The binder covers a mixed surface on the N-terminal domain-containing type II secretion protein GspE from Myxococcia: an acidic loop, an exposed strand, and a largely hydrophobic patch where that strand meets a helix.

Target sequence: MNEKKHAFLIDELKSRLALIPSIDIQRVTRTSTQNIIPPDNIVEMLQNVAFDFSVFKRMPKEFIRTHKTLPIRFDRDEDCVSVLLPHHMALGDPILVELHKIMQCTSLSFYFTHEKVLDAVLDVFLKPKKKQSA

The binder is a nanobody, which starts as: QVQLQESGGGLVQAGGSLRLSCAASRSSGIIVATNWYRQPPGMQRELVATIYISGRTEYADSVKGRFTISRDRARNTVYLQMNSLKPEDTGVYYCNARTRLIVGILRFDYWGQGTQVTVSS

Co-folded model of the target and the binder:
């Protein structure tokens, strides 16, 4: 993804997040607050992460849309993919084992965000291209 | 849990060589990086060398070209080959293992008990 397109998508994300109420969103009780990324921080995180397009391309877009399991960073030294998940997802969910197989990395590391925030991120970064037929 | 056993320390004259070993037991996690730290007398512990699961290595400037970190996967052991030793290399050398679960949020660091290296002039 080139820098101009990334900046455009970040601006679109900001617009969508401004429409989400700042009221309390339910948190996963077993998840530490360090692993929950609030709306104000998600834009900063995505701006400051060198969004590794190769990580994004290794994962089928339909899998990501269906299961809301968005890779956001690859640590080449530790061979670890960081994944953004909805706050209600259980850490033992079998889909995470399948994601690990797809990513072909040593380890997955999880970050959680409010489901509305993650939906906005997915809508901006994983929009389907317009199709000519249905 | 990971248990780390260091060995190979001792007394050596300046210009000499030592090879430190850090043997790891199996754990529930995967070792993604192994570090050597040292603590000179009266000083803070400092990072000396790192080997990542990727195979990439890093060194403190003070040891570049003299020290080499390596890994024997079959023996679950990481080595620190120390050549051209200087008196300022004297200290307690600690092995540190960073581990991660294959799938999860937990990352743990484990430490050995340390091995003394003394370089005499």
């Amino acid at each position: 993804m080139n820098e101009k397109k990334h900046a455009f998508l970040i601006d679109e994300l900001k617009s969508r997040l401004a429409l989400i109420p700042s009221i309390d969103i339910q948190r996963v009780t077993r998840t530490s607050t360090q692993n929950i990324i609030p709306p104000d921080n998600i834009v900063e995180m995505l701006q400051n992460v060198a969004f590794d397009f190769s990580v994004f391309k290794r994962m089928p877009k339909e899998f990501i849309r269906t299961h809301k399991t968005l890779p956001i960073r690859f640590d080449r030294d530790e061979d670890c993919v960081s994944v953004l998940l909805p706050h209600h997802m259980a850490l033992g969910d079998p889909i995470l084992v399948e994601l690990h197989k797809i990513m072909q990395c040593t380890s997955l590391s999880f970050y959680f965000t409010h489901e509305k925030v993650l939906d906005a991120v997915l809508d901006v970064f994983l929009k389907p291209k317009k199709k000519q037929s249905a | 849990q990971v248990q780390l056993q260091e060995s190979g320390g001792g007394l050596v004259q300046a210009g000499g060589s030592l090879r430190l070993s850090c043997a790891a037991s199996r754990s529930s996690g995967i070792i993604v990086a192994t570090n050597w730290y040292r603590q000179p007398p009266g000083m803070q512990r400092e990072l000396v060398a790192t080997i990542y699961i990727s195979g990439r290595t890093e060194y403190a400037d003070s040891v570049k070209g003299r020290f080499t970190i390596s890994r024997d996967r079959a023996r679950n052991t990481v080595y620190l080959q120390m050549n051209s030793l200087k008196p300022e290399d004297t200290g307690v050398y600690y092995c540190n293992a960073r581990t991660r679960l294959i799938v999860g949020i937990l990352r743990f660091d484990y430490w050995g008990q340390g091995t003394q290296v003394t370089v005499s002039s």

Numbering runs sequentially along each chain, not by an antibody scheme. All three binding loops, CDR1, CDR2 and CDR3, gather around the target's Asp77 and Glu78, and CDR3 also pairs with the strand at target Leu108. All structures and binding outcomes here are computed, and none has been checked by experiment. Each trial makes substitutions in the parent, the best binder so far, and is judged against it.

## Trial 1: Arginine at 53

Ile53 in CDR2 rests against target Glu78 and Thr106. What does Ile53Arg do by bringing a positive charge beside the acidic loop?

Prediction: A large loss, with no reliable placement of the binder. Opposite charges alone are apparently no guarantee of a fit.

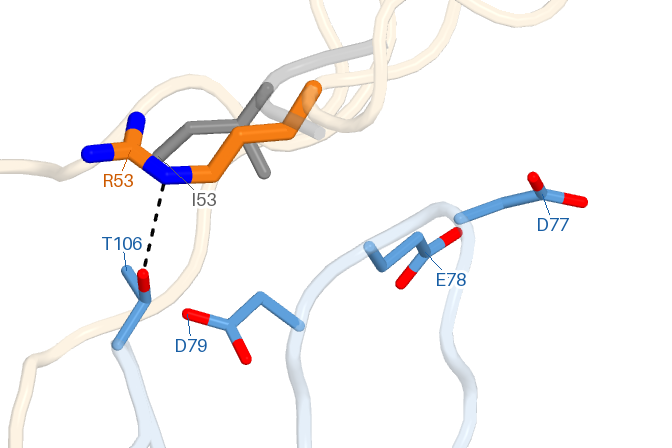
Ile53Arg near target Glu78 and Thr106, with the old side chain gray, the new one orange and target residues blue. Here and below, any dashes link polar atoms that lie close in one sampled model; a bond that most other predictions lack is treated as absent in the text.

## Trial 2: Lysine at 100

Arg100 in CDR3 forms a salt bridge with target Glu78 and touches Cys80 and Ser107. Can Arg100Lys do the same work?

Prediction: The loss is large, and the complex is uncertain. Lysine keeps the charge, so arginine's longer reach or flat, hydrogen-bonding guanidinium group may be what matters.

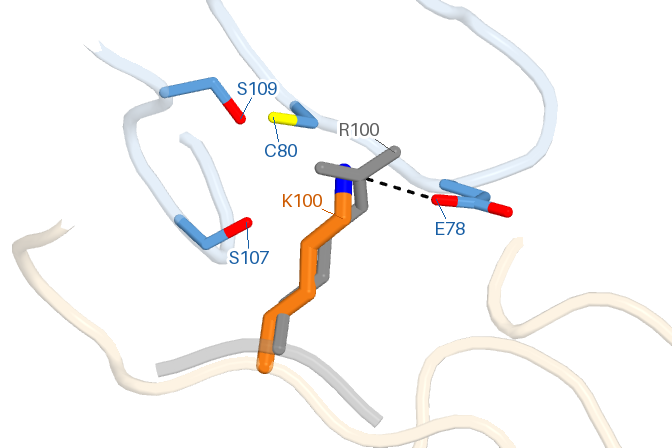
Arg100Lys beside target Glu78, Cys80, Ser107 and Ser109.

## Trial 3: Histidine at 100

How does a polar ring, introduced by Arg100His, compare with the arginine against target Glu78, Cys80 and Ser107?

Prediction: This is also a large loss, without a dependable binding geometry. Histidine is short and mostly neutral, and probably cannot span these residues.

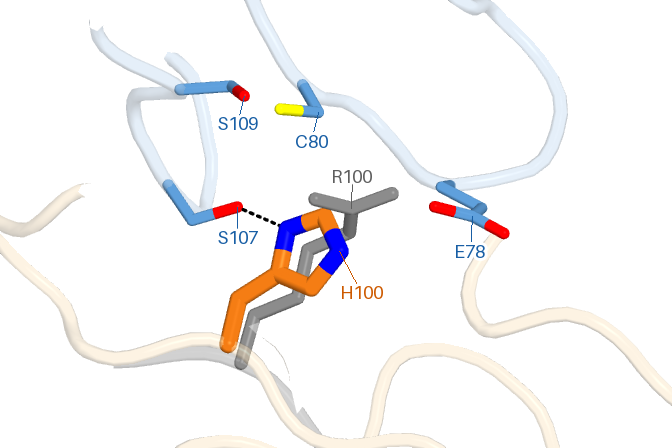
Arg100His with target Glu78, Cys80, Ser107 and Ser109.

## Trial 4: Isoleucine at 32

Val32 in CDR1 lies against target Glu78. What difference does the single extra carbon of Val32Ile make?

Prediction: A large loss on this parent. The binder cannot be placed with confidence, so no contacts explain why so small a change costs so much.

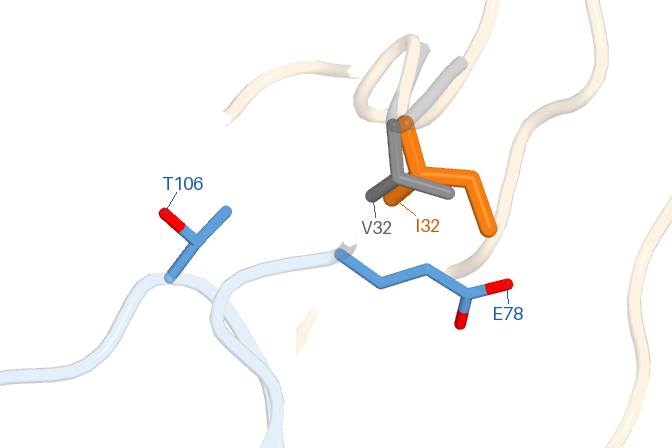
Val32Ile near target Glu78 and Thr106.

## Trial 5: Positions 52 and 56

The binder's Tyr52 and Arg56 both touch target Asp77, the arginine through a salt bridge. What happens when Tyr52Lys + Arg56Thr moves the positive charge within CDR2?

Prediction: A large loss follows, leaving no trustworthy pose. Removing the ring, the salt bridge or both could be responsible.

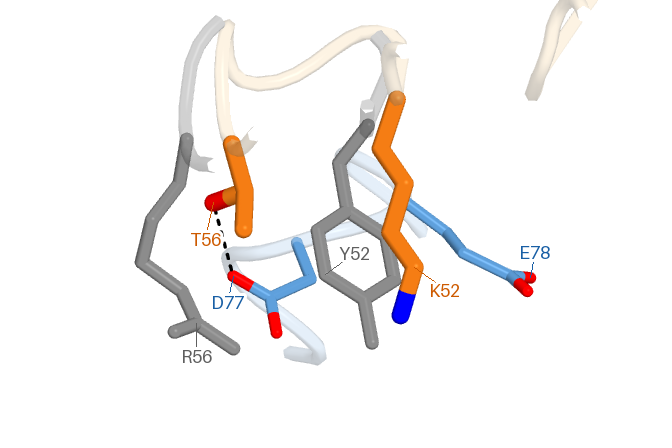
Tyr52Lys + Arg56Thr beside target Asp77 and Glu78.

## Trial 6: Tyrosine at 54

The binder's Ser54 sits against target Asp77 and hydrogen-bonds to its backbone through both main chain and hydroxyl. How does Ser54Tyr fare, with its hydroxyl farther out?

Prediction: A loss. Tyr54 gives up Asp77 to touch and hydrogen-bond with target Asp79, while binder Tyr52 picks up target Glu78. The small serine likely allows a closer grip on the loop's backbone.

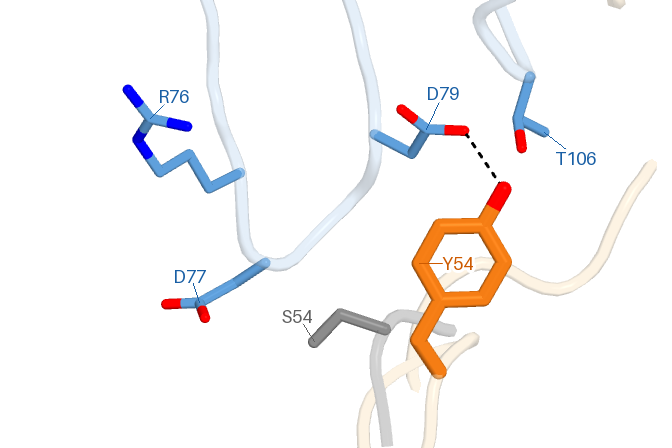
Ser54Tyr among target Arg76, Asp77, Asp79 and Thr106.

## Trial 7: Phenylalanine at 53

Ile53Phe keeps a hydrophobic residue where isoleucine meets target Glu78 and Thr106. Does a ring suit this spot?

Prediction: It brings a loss. Phe53 keeps both neighbors, reaches target Asp79 and makes a backbone hydrogen bond with Asp77. However, binder Ser54 trades a bond to Asp77's backbone for one to its side chain, and binder Leu101 loses its bond to target Ser107. The ring may shift how the loops sit.

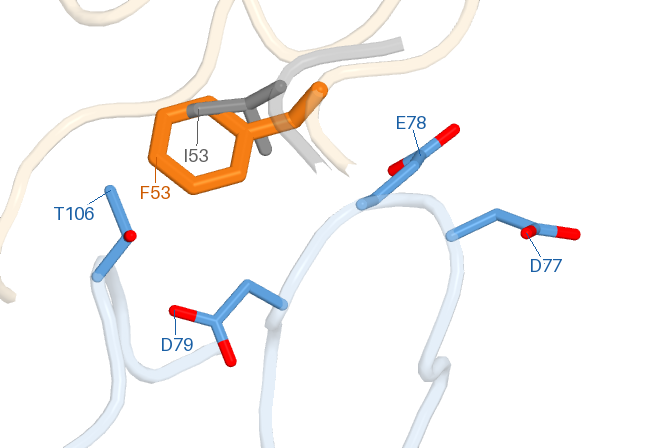
Ile53Phe with target Asp77, Glu78, Asp79 and Thr106.

## Trial 8: Tyrosine at 30

Ile30 in CDR1 leans on target Thr106. What comes of offering a broader side chain with Ile30Tyr?

Prediction: The result is a loss. Tyr30 still touches Thr106, but binder Leu101 loses its hydrogen bond to target Ser107, and binder Val103 leaves target His100. Extra bulk here may disturb CDR3.

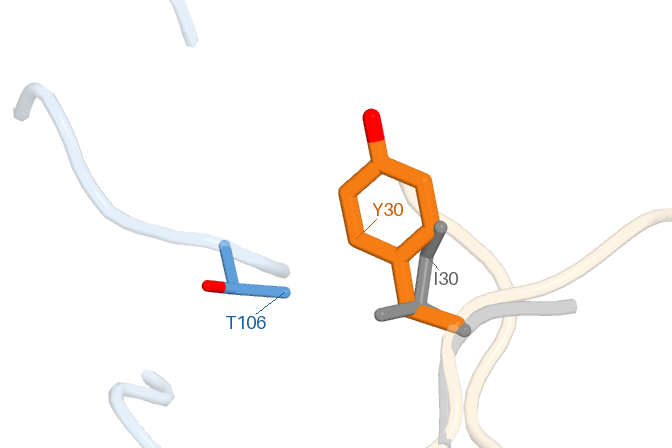
Ile30Tyr beside target Thr106.

## Trial 9: Phenylalanine at 100

Binder Arg100 offers target Glu78, Cys80 and Ser107 a group that is both flat and charged. Is the flat, uncharged ring of Arg100Phe enough?

Prediction: A large loss, with the binder's position unresolved. Together with lysine and histidine, this suggests that the site needs arginine's combination of length, shape and polarity.

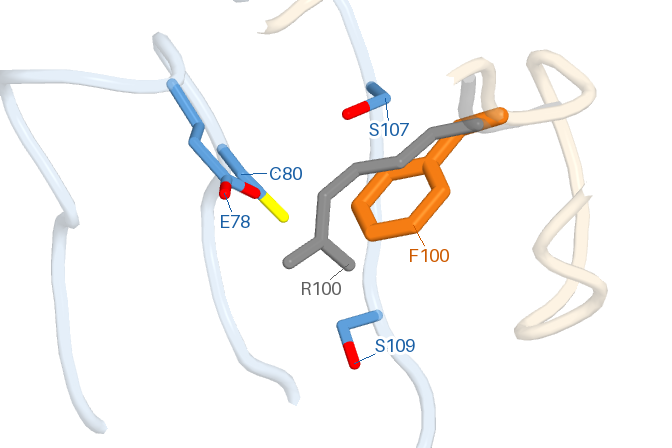
Arg100Phe near target Glu78, Cys80, Ser107 and Ser109.

## Trial 10: Positions 102 and 104

Ile102 and Gly104 in CDR3 both form backbone hydrogen bonds with target Leu108, and Ile102 touches target His100. How does this pairing respond to Ile102Leu + Gly104Pro?

Prediction: The loss is large, and no convincing complex emerges. Proline lacks an amide hydrogen and restricts the backbone, making it a plausible cause, though the leucine may contribute.

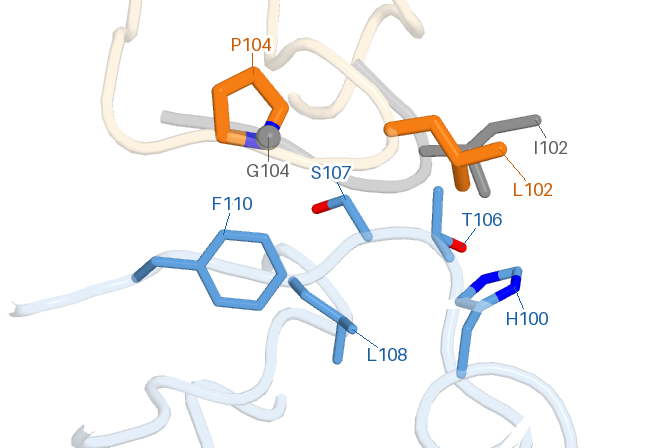
Ile102Leu + Gly104Pro with target His100, Leu108 and Phe110.

## Trial 11: Positions 52 and 102

Binder Tyr52 contacts target Asp77, while binder Ile102 meets target His100 and Leu108. What do the polar side chains of Tyr52Asn + Ile102His bring?

Prediction: A large loss, again without a reliable pose. Packing may suffer at either site, but the two effects cannot be separated.

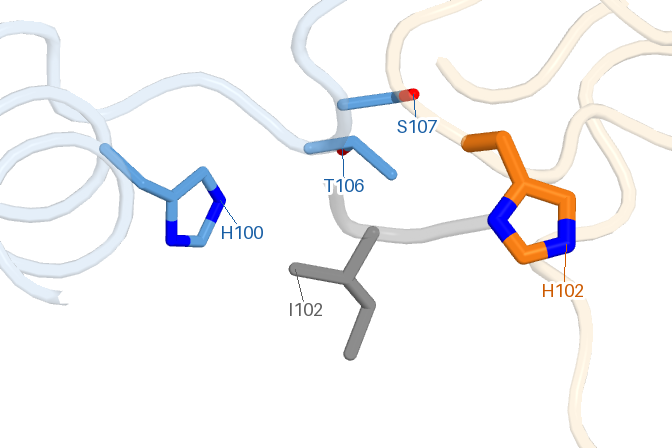
Ile102His, with the variant laid onto the parent's pose, near target His100, Thr106 and Ser107.

## Trial 12: Arginine at 52

Tyr52Arg replaces the ring beside target Asp77 with a positive charge, leaving binder Arg56 in place. Does the aspartate welcome a second arginine?

Prediction: A large loss results, and the binding geometry is uncertain. Every replacement of Tyr52 fares poorly, which hints that its ring is more useful than added charge.

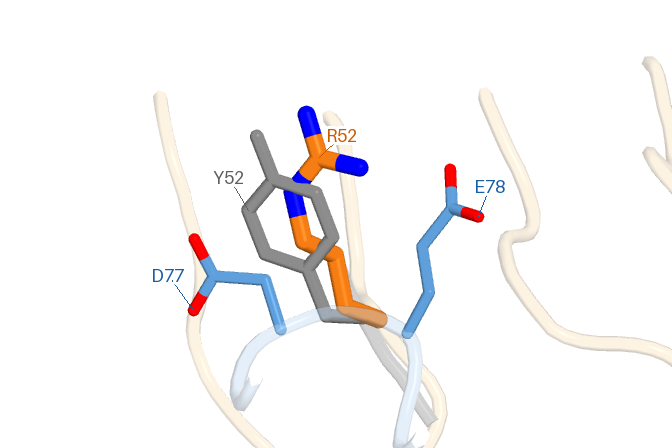
Tyr52Arg beside target Asp77 and Glu78.

## Trial 13: Leucine at 103

Val103 in CDR3 touches target His100 in the helix and Phe110 in the strand. What does the longer side chain of Val103Leu change?

Prediction: A gain, and this design becomes the parent. Leu103 keeps both contacts and adds target Val97 and Leu108, while binder Gly104 forms a backbone hydrogen bond with target Phe110. Leucine probably fills the hydrophobic patch better, outweighing the contacts that binder Arg100 and Leu101 lose with target Ser107.

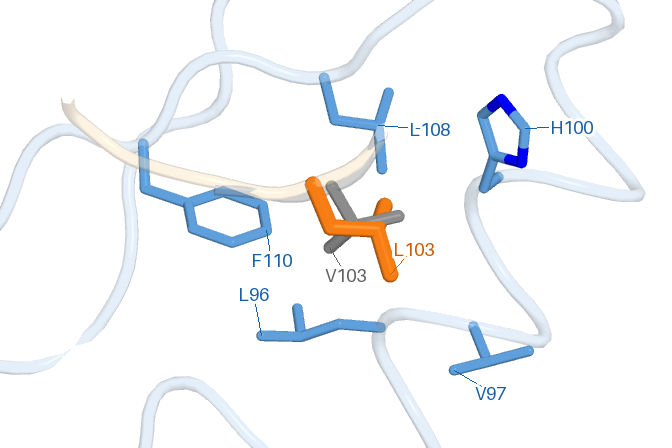
Val103Leu among target Val97, His100, Leu108 and Phe110.

## Trial 14: Positions 32 and 53

In the new parent, binder Val32 and Ile53 both rest on target Glu78. How does Val32Ile + Ile53Arg behave with Leu103 present?

Prediction: A loss. Ile32 still touches Glu78, and Arg53 contacts Glu78 and hydrogen-bonds with target Thr106 and the Asp77 backbone. Binder Arg98, however, loses its salt bridge to Glu78, and binder Ser54 switches a bond from Asp77's backbone to its side chain. The larger pair may crowd the acidic loop.

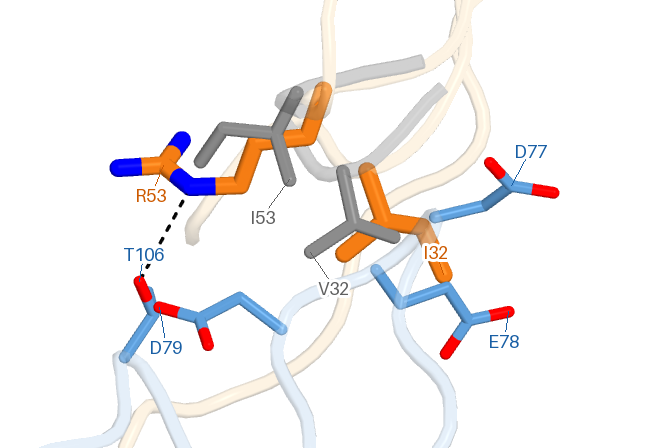
Val32Ile + Ile53Arg near target Asp77, Glu78 and Thr106.

## Trial 15: Arginine at 53 again

What if Ile53Arg alone replaces the isoleucine against target Glu78 in the Leu103 parent?

Prediction: This too is a loss. Arg53 hydrogen-bonds with target Thr106 and the Asp77 backbone, but leaves Glu78 and forms no salt bridge. Binder Ser54 makes the same switch as before, suggesting that the substitution alters how CDR2 meets the loop.

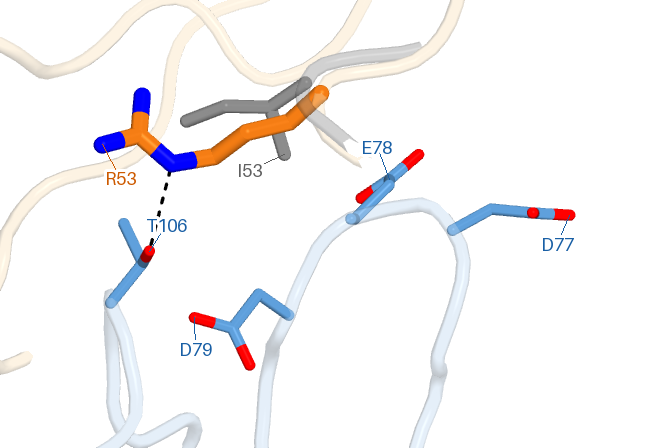
Ile53Arg with target Asp77, Glu78, Asp79 and Thr106.

## Trial 16: Positions 53 and 107

Binder Ile53 touches target Glu78, whereas Arg107 in CDR3 has no consistent target partner. What follows when Ile53Arg + Arg107Glu adds one charge and reverses another?

Prediction: The pair gives a loss. Arg53 again bonds with target Thr106 and Asp77, and binder Ser54 again switches its bond. Glu107 finds no lasting contact, although binder Arg98 now also packs against Glu78. Reversing the charge does not appear to offset the change at 53.

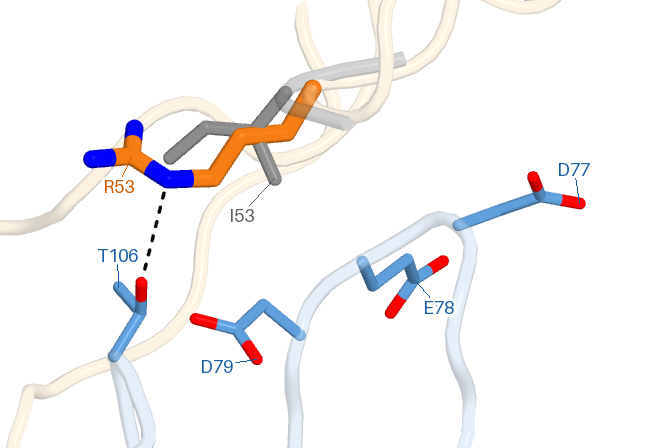
Ile53Arg from this pair, beside target Asp77, Glu78 and Thr106.

## Trial 17: Positions 29 and 32

In CDR1, Gly29 makes no regular contact with the target, and Val32 touches target Glu78. What does enlarging both with Gly29Leu + Val32Ile do?

Prediction: A gain, and both substitutions join Leu103 in the parent. Ile32 stays on Glu78, and Leu29 has no steady partner. Binder Arg100 exchanges its Glu78 salt bridge for hydrogen bonds to target Ser107 and the Leu108 backbone, plus contact with Ser109. A reshaped CDR1 may steer it toward the strand, but the local contacts do not explain the gain, and neither substitution can take sole credit.

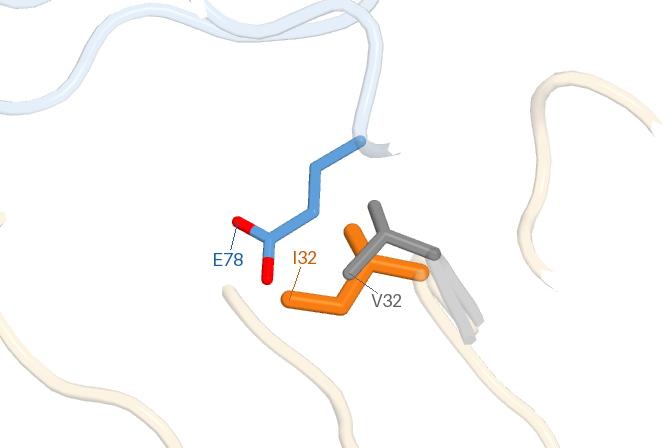
Val32Ile beside target Glu78.

## Trial 18: Positions 53 and 103

Binder Ile53 now touches target Glu78 and Thr106, and binder Leu103 meets target Val97, His100, Leu108 and Phe110. How does the all-aliphatic exchange Ile53Leu + Leu103Val compare?

Prediction: A large loss. Val103 no longer reaches Val97 or His100. Leu53 keeps its neighbors and adds a backbone bond to target Asp77, but binder Ser54 switches its bond once more. The binder's Arg98 loses its salt bridge, and its Arg100 leaves target Cys80. Both ends of the interface probably suffer.

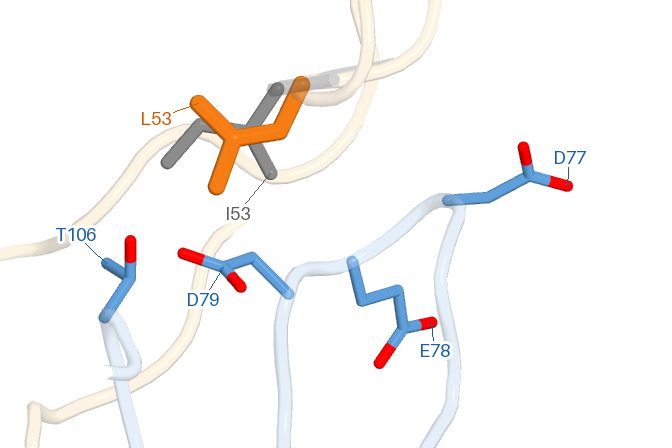
Ile53Leu near target Asp77, Glu78, Asp79 and Thr106.

## What the target favors

The best design comes from trial 17 and carries Gly29Leu + Val32Ile + Val103Leu, a large predicted gain over the start with a confidently modeled interface.

Final sequence: QVQLQESGGGLVQAGGSLRLSCAASRSSLIIIATNWYRQPPGMQRELVATIYISGRTEYADSVKGRFTISRDRARNTVYLQMNSLKPEDTGVYYCNARTRLILGILRFDYWGQGTQVTVSS

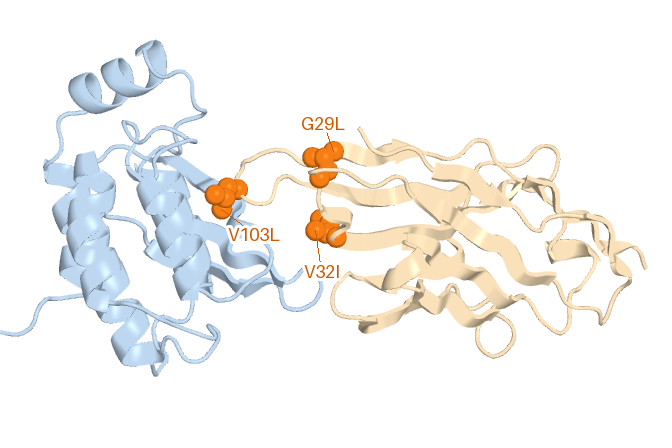
The final complex, with the target pale blue, the binder pale orange and side chains that differ from the start as orange spheres.

Along the target's strand, the predictions favor a CDR3 that pairs backbone to backbone, with binder Ile102 and Gly104 bonding to target Leu108, and Gly104 also to Phe110. They prefer leucine to valine at binder position 103, where it reaches both helix and strand. Binder Ile105 adds hydrophobic contact with target Leu91 and Phe112.

At the acidic loop, they favor keeping the binder's aromatic Tyr52, branched Ile53 and small, hydrogen-bonding Ser54. In the final model, binder Arg56 forms a salt bridge with target Asp77, and binder Arg98 and Arg107 do so with Glu78. Position 100 favors arginine, which can engage either loop or strand.

The predictions argue against extra positive charge at binder positions 52 and 53, aromatic rings at 30, 53 and 54, and probably proline at 104. They also depend on context: isoleucine at 32 is favored only in the company of Leu29 and Leu103.